The target was a DinB-like domain-containing protein from Actinomycetes.

Target sequence: MAQTDTIGDTIGATPHDALRRRPAPGVWSPQEYLGHLRESMAFHRWLIEQALAEPDPLIPMVDPDASVANAHYNDDDTAELLAQFDRRIGRLAALLAGLDDAAAKQTLTLGERQITVALIARSAWHECHHHHGDMRRALTGADR

Starting minibinder sequence: SPPFFDFDDDDEDDEDEDRVIRRAIRAVSSVLDQEDDGIDSAIRGFYRLAAKAILRRLDRRKDPDESLRDAARSLLRRFDERFARR

Backbone model:
Amino acid sequence: MAQTDTIGDTIGATPHDALRRRPAPGVWSPQEYLGHLRESMAFHRWLIEQALAEPDPLIPMVDPDASVANAHYNDDDTAELLAQFDRRIGRLAALLAGLDDAAAKQTLTLGERQITVALIARSAWHECHHHHGDMRRALTGADR
Amino acid sequence: SPPFFDFDDDDEDDEDEDRVIRRAIRAVSSVLDQEDDGIDSAIRGFYRLAAKAILRRLDRRKDPDESLRDAARSLLRRFDERFARR
């Protein structure tokens, strides 16, 4: 019976205008964090798929700040954005559950840094946990 | 390789949604059936988040399959029982 222990609970408990309010210049709104996370879950799944398909493929670095600025997530329907996030979470969970030790040790090179599938999997969780905290802080800060 | 993050995996109606939900339930259940040696603590939180996401997807549907809903609730209960005892 945890009512606000997930991103979905936080989003569902928050009024429309509060979701879209940036608490300060250069700080994303809760809805912008949700849009970023939706894409991040698909990106982590894609990264793992690349590392499993070929030995150590080279993946160019991406800029999440530019991505969020260009996507205009505050204009999106919140329910649809959350539904897409939930679907992507499910797809990533299914991929992670199928990993064995050999798969977890495979690598890719992201920009100039070689990383393992295990690190990518851990990073997907840390993204959700970290940005859930960011959403909560944005909601608290927005009341100032 | 794709030019950007054009992930086109959310387009269709409910065409395969039940199949995707069943696959996700099986995946998380398989993890719960393993010993604790196949999962570290960081990934454990992700699987709980996935179980909650499955329930939200089922709650959004107009006519959800009650057996899928029961399976998803059972999965979350098993997850919490398995890891709360530790």

Every structure here was computed rather than measured, and the effect of each replacement was inferred from those predictions.

## Variant 1

Phe5Val/Arg56Asn/Arg57Lys was predicted to be strongly unfavorable for binding the target. The binder's loop residue Phe5 had rested on target Phe43. In its third helix, both arginines had met target Asp86, Arg56 through a salt bridge that asparagine cannot make. The model could not place this variant reliably, so the starting design remained our baseline.

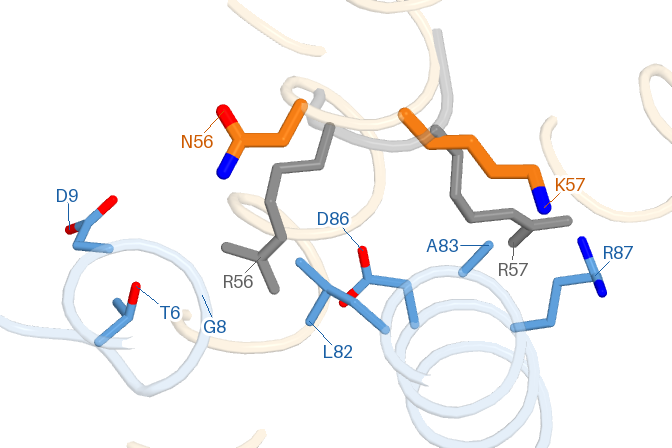
Arg56Asn/Arg57Lys overlaid on the earlier pose near target Asp86 and Arg87, with old side chains gray, new ones orange and target residues blue. Only one of the repeated predictions is pictured each time, with dashes for its possible hydrogen bonds; some don't hold up in repeat predictions, and the text doesn't count them.

## Variant 2

Versus the baseline, Phe46Trp/Leu49Ala was predicted to be much the weaker binder. In helix 3, Phe46 had nestled among target Met41, Ile89, Leu92, Ala93, Leu96 and Trp125, while Leu49 touched target Thr6 and Cys128. Again no dependable pose emerged. Tryptophan may have crowded that hydrophobic pocket, or alanine left a gap.

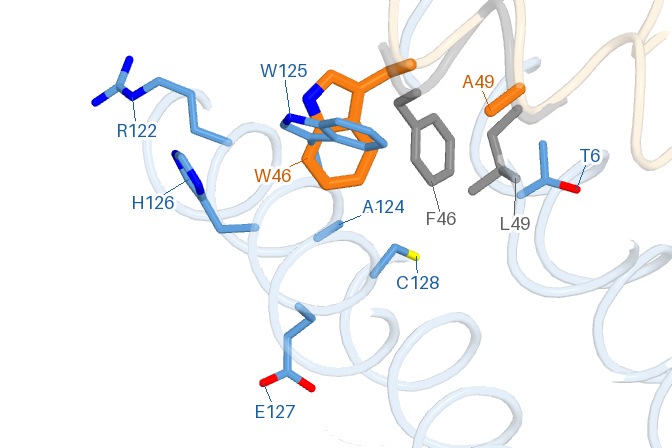
Phe46Trp/Leu49Ala overlaid on the earlier pose near target Trp125 and Cys128.

## Variant 3

Pro3Ser/Arg26Asp was predicted to make the binder more potent, and became the baseline. Neither position, in the opening loop and helix 2 respectively, held a steady target contact before or after. Elsewhere, binder Phe4 gained target Trp46, and Leu49 traded target Thr6 for Trp125. Any benefit was presumably indirect.

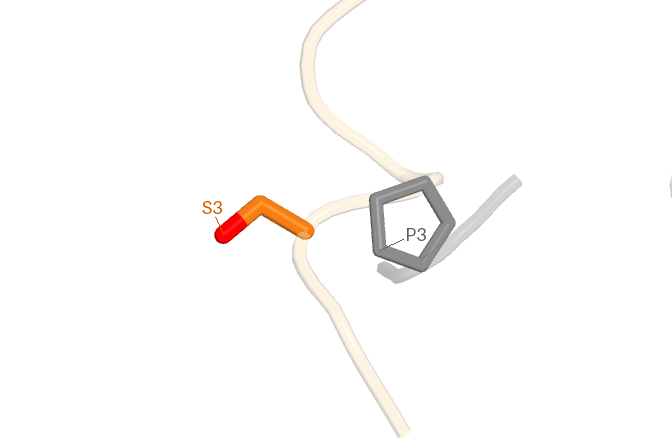
Pro3Ser, with the old binder overlaid on the new pose and no target residue near enough to draw.

## Variant 4

Applied to the baseline, Ile43Leu/Leu49Met/Arg57Leu strongly favored predicted binding, and we carried it forward. All three sat in helix 3. Leu43 kept target Ala121 but left Arg122. The longer, flexible Met49 added target Ile89 to Trp125 and Cys128. Leu57 added target Ala83 and removed a positive charge beside target Arg87, which now paired with binder Glu17. Better packing and less repulsion could both have contributed.

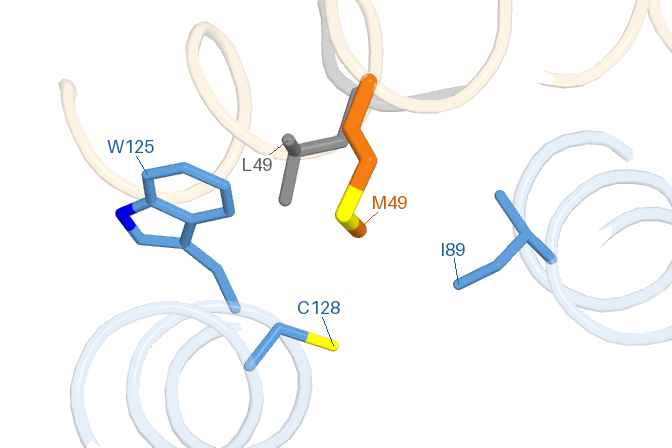
Leu49Met with target Ile89, Trp125 and Cys128.

## Variant 5

For Glu12Gln/Glu17Arg, the predicted effect was unfavorable. Both binder glutamates, one in a loop and one in helix 2, had formed salt bridges with target Arg87. Gln12 lost contact, and Arg17 set positive against positive, a plausible reason for the decline.

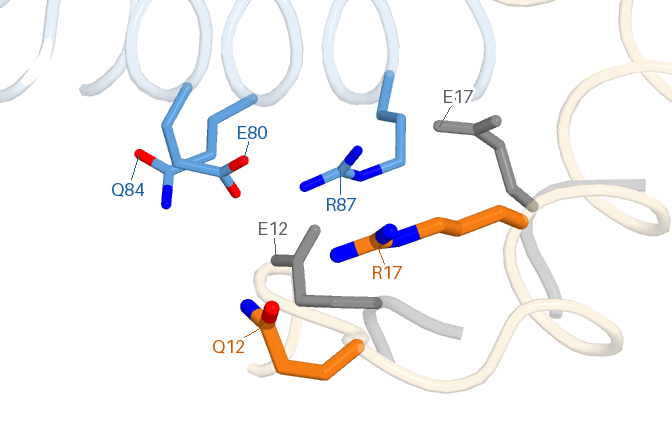
Glu12Gln/Glu17Arg near target Glu80, Gln84 and Arg87.

## Variant 6

Against the baseline, Met49Val/Arg56His/Arg85Asn was expected to bind far more weakly. The shorter Val49 no longer reached target Cys128. His56 kept target Gly8 but lost Leu82 and the Asp86 salt bridge, although binder Arg60 picked up that aspartate. Loop position 85 stayed off the interface, making the two helix 3 replacements the likelier causes.

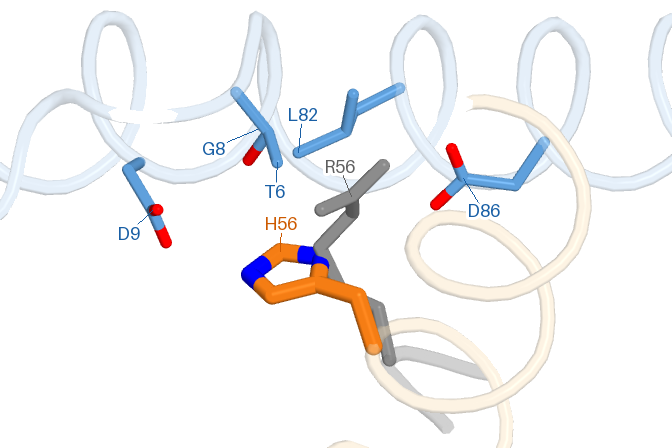
Arg56His near target Gly8, Leu82 and Asp86.

## Variant 7

Arg56Gln/Arg60Tyr left the binder much less potent in the prediction. Gln56 only grazed target Asp86, and Tyr60, one helical turn along, gave up a salt bridge to target Glu80 and packing on Ala83. The pose shifted. These arginines may have anchored helix 3 against the target's acidic residues.

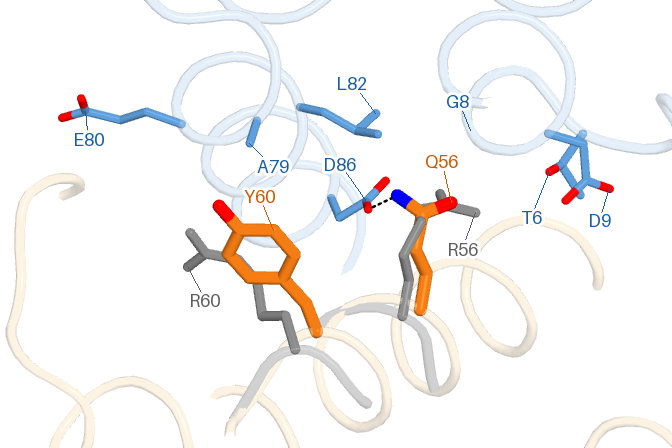
Arg56Gln/Arg60Tyr near target Glu80 and Asp86.

## Variant 8

On the baseline, Ser1Pro/Leu57Phe strongly disfavored modelled binding. The terminal proline merely brushed target Asn70. Leu57 had lain across target Ala83, Asp86 and Arg87, whereas phenylalanine retained only Arg87, and binder Val20 and Arg60 also lost contacts. The rigid ring probably fitted this spot poorly.

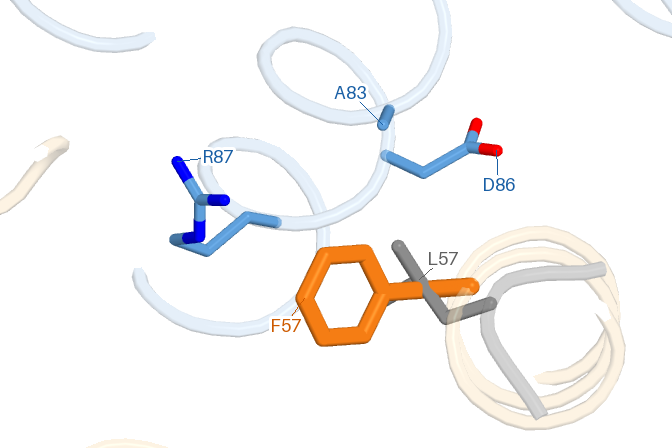
Leu57Phe with target Ala83, Asp86 and Arg87.

## Variant 9

Phe7Val/Asp9Glu had essentially no predicted effect, and the baseline stood. In helix 1, Phe7 had covered target Ala42, Phe43 and Trp46, and Asp9 had paired with target Arg88. Both replacements lost those contacts, suggesting that neither interaction was essential.

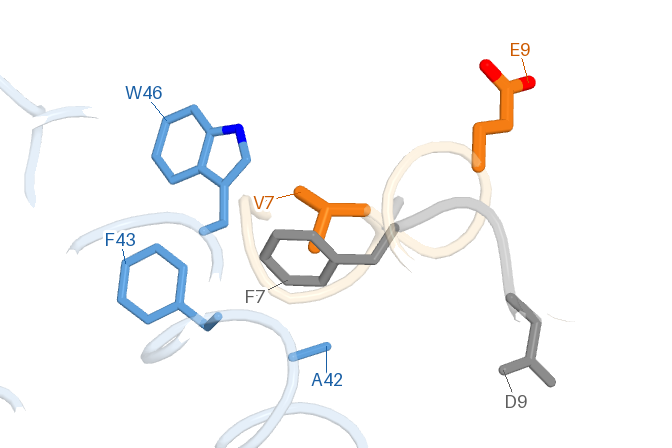
Phe7Val/Asp9Glu, with the old binder overlaid on the new pose, near target Ala42, Phe43 and Trp46.

## Variant 10

Compared with the baseline, Asp9Tyr/Ala50Glu was computed to be a far weaker binder. Tyr9 left target Arg88 for Ala42, Phe43 and Trp46. In helix 3, Glu50 pressed against target Ile89 and Ala93, which alanine had only skimmed, and hydrogen-bonded to the backbone of target Gly90. Since the Arg88 bridge had seemed dispensable, I would suspect the bulky charge on a hydrophobic surface, though it was not tested alone.

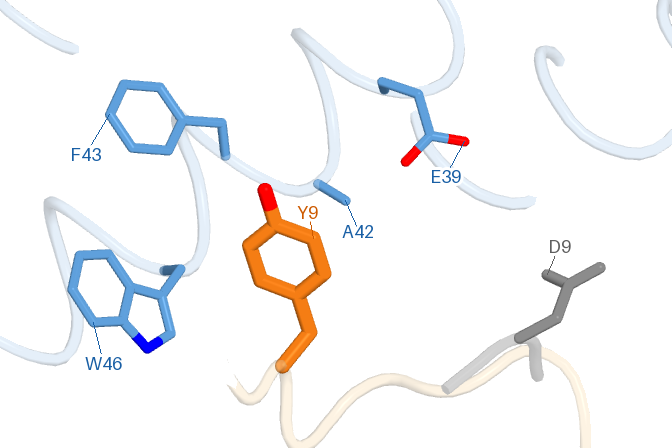
Asp9Tyr, with the old binder overlaid on the new pose, near target Ala42, Phe43 and Trp46.

## Variant 11

Ser1Tyr/Phe46Leu/Arg85Gln left predicted potency about equal, and was not adopted. Tyr1 brushed target Pro60 and Val62, while position 85 still made no steady contact. Leu46 lost target Ile89 but kept Leu92, Ala93, Leu96 and Trp125, so the pocket apparently accepted a smaller hydrophobic residue.

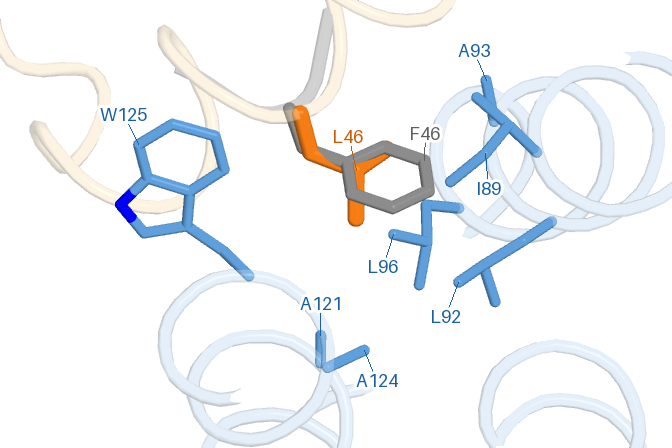
Phe46Leu among target Ile89, Leu92, Ala93, Leu96 and Trp125.

## Variant 12

Introduced into the baseline, Phe46Leu/Met49Ile disfavored predicted binding. This time Leu46 lost target Ala93 and Leu96 while gaining Ala124. Ile49 held only target Ile89, abandoning Trp125 and Cys128. Leu46 had just been tolerated, which pointed to isoleucine or the combination. Like valine, isoleucine branches near the backbone and lacks methionine's reach.

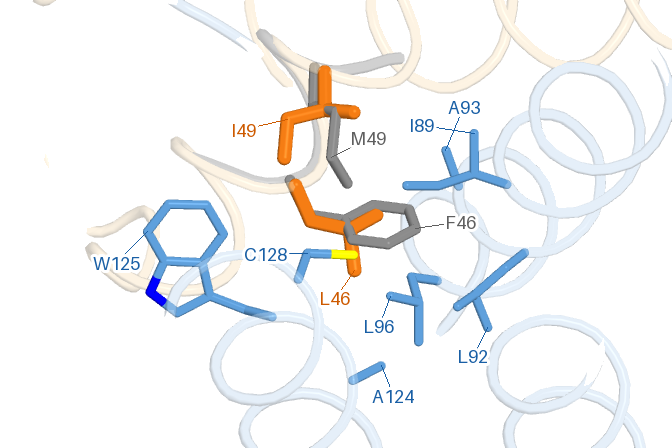
Phe46Leu/Met49Ile near target Ile89, Trp125 and Cys128.

## Variant 13

For Pro2Leu/Phe7Leu, we saw no real effect on predicted binding and kept the baseline. Loop position 2 lost its faint contact with target Trp46. Leu7 retained that tryptophan but released target Ala42 and Phe43, and binder Phe4 moved onto the latter. The binder's opening segment seemed able to rearrange at little cost.

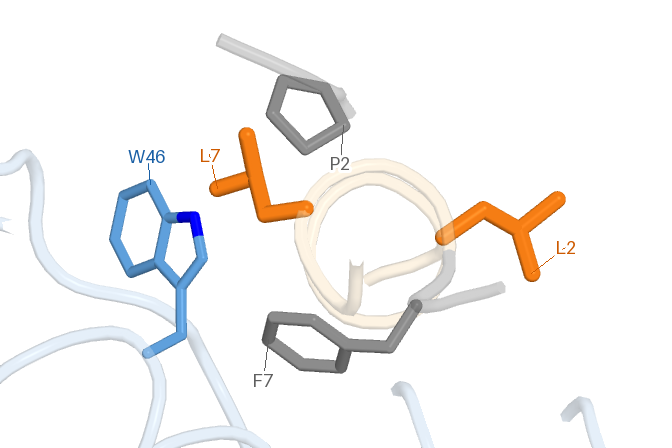
Pro2Leu/Phe7Leu, with the old binder overlaid on the new pose, beside target Trp46.

## Variant 14

Versus the baseline, Glu12Leu/Val20Glu was predicted to be the stronger binder, and took its place. Leu12 surrendered a salt bridge to target Arg87 and just grazed Arg91. In helix 2, Val20 had leaned on target Arg87, Gly90 and Arg91; Glu20 instead formed a salt bridge with Arg91. Binder Tyr47 also gained a hydrogen bond to the backbone of target Leu96. Acid suits this basic patch, but either replacement could have supplied the gain.

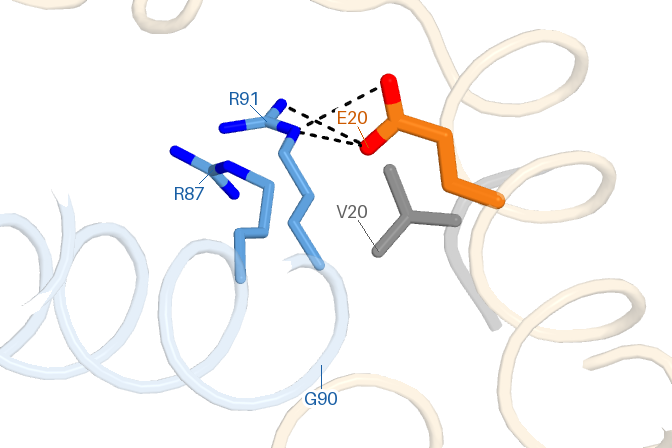
Val20Glu with target Arg87, Gly90 and Arg91.

## Variant 15

Glu20Ile/Gly45His was expected to leave the binder about as potent, so the baseline stayed. Ile20 exchanged the salt bridge for packing on target Arg87, Gly90 and Arg91. In helix 3, His45 settled against target Trp125, which glycine had scarcely reached. Apparently the charge at position 20 was not indispensable.

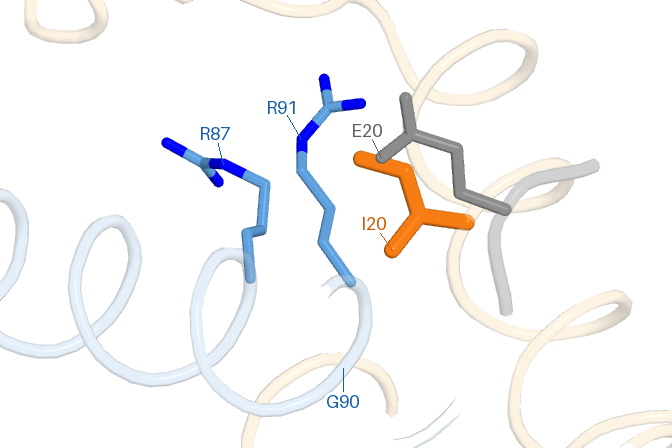
Glu20Ile with target Arg87, Gly90 and Arg91.

## Variant 16

Applied to the baseline, Ala27Trp/Ala50Trp/Arg56Gln heavily disfavored predicted binding. Ala27, in helix 2, had lightly touched target Ala94 and Ala97, as Ala50 had target Ile89 and Ala93. Arg56 had hydrogen-bonded to target Thr6 and paired with Asp86. No trustworthy pose remained. The tryptophans may have lacked room, but losing Arg56 was an equally reasonable explanation.

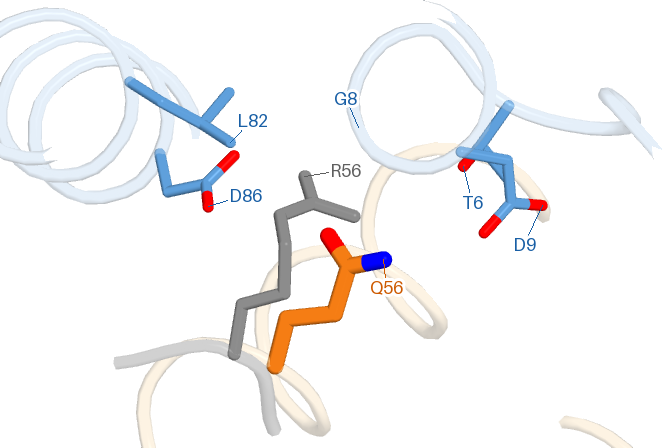
Arg56Gln near target Thr6, Gly8 and Asp86.

## Variant 17

Asp10Glu/Gly45His/Ser74Asp had little or no predicted effect, and was set aside. Lengthening the acid in helix 1 loosened its contact with target Gln84. His45 again met target Trp125, and position 74, in helix 4, stayed clear of the target. These looked like permissive positions.

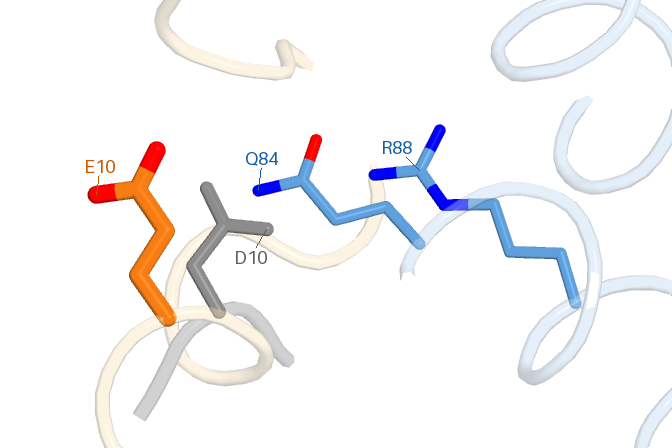
Asp10Glu near target Gln84 and Arg88.

## Variant 18

Beside the baseline, Gly45His/Asp59Asn was modelled as an equally good binder, and was not kept. Position 59, in helix 3, had no steady target contact with either residue. His45 once more lay against target Trp125, and binder Asp9 paired with target Arg88, yet the added contacts brought no evident benefit.

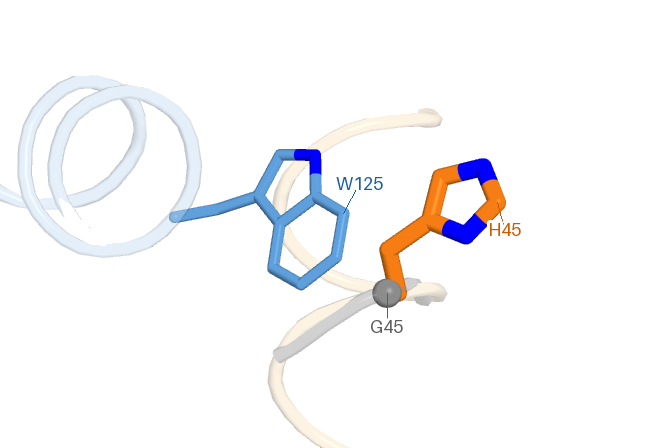
Gly45His beside target Trp125.

## Variant 19

Arg23Glu/Ala42Val left predicted potency essentially unchanged, and the baseline held. In helix 2, Glu23 lost arginine's slight contact with target Ala94. In helix 3, Val42 met the same target residues as alanine: Arg122, Trp125 and His126. There seemed to be room for a little more bulk, without reward.

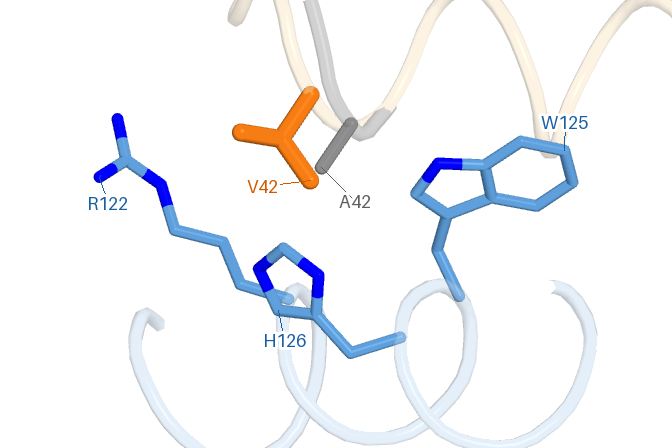
Ala42Val with target Arg122, Trp125 and His126.

## What the predictions favor

The best design was variant 14, with far better predicted binding than the start and a confidently modelled interface. It carried Pro3Ser/Glu12Leu/Val20Glu/Arg26Asp/Ile43Leu/Leu49Met/Arg57Leu.

Final sequence: SPSFFDFDDDDLDDEDEDREIRRAIDAVSSVLDQEDDGIDSALRGFYRMAAKAILRLLDRRKDPDESLRDAARSLLRRFDERFARR

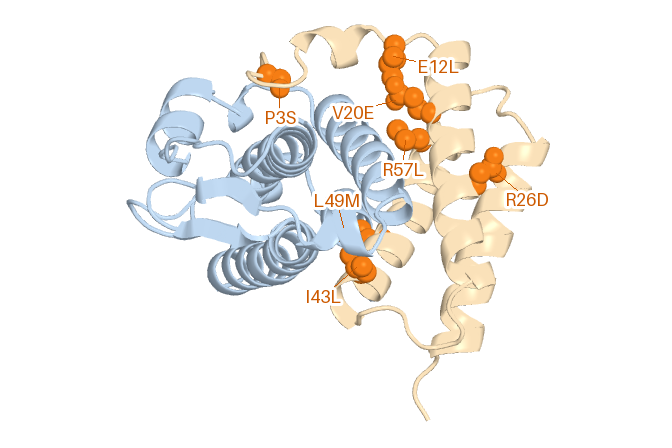
The final complex, target pale blue and binder pale orange, with side chains that differ from the start as orange spheres.

The predictions favored a hydrophobic face on binder helix 3. That meant phenylalanine, or possibly leucine, at 46 in the pocket around target Leu92, Leu96 and Trp125, and methionine at 49 spanning target Ile89, Trp125 and Cys128. Leu43 and Leu57 extended this face, and Tyr47, never varied, bonded to the target's backbone.

Around that core, the models favored complementary charge: binder Arg56 against target Asp86, and binder Glu17 against target Arg87. Position 20 accepted either glutamate or isoleucine beside target Arg91, and the binder's opening residues were mostly forgiving.

Because replacements came in groups, the warnings are inferences. The predictions argued against losing Arg56, alone among the arginines in being replaced four times, always in much poorer variants. They also argued against a positive charge at 17, short or beta-branched residues at 49, tryptophan at 46, anything large at 50, and an aromatic ring at 57.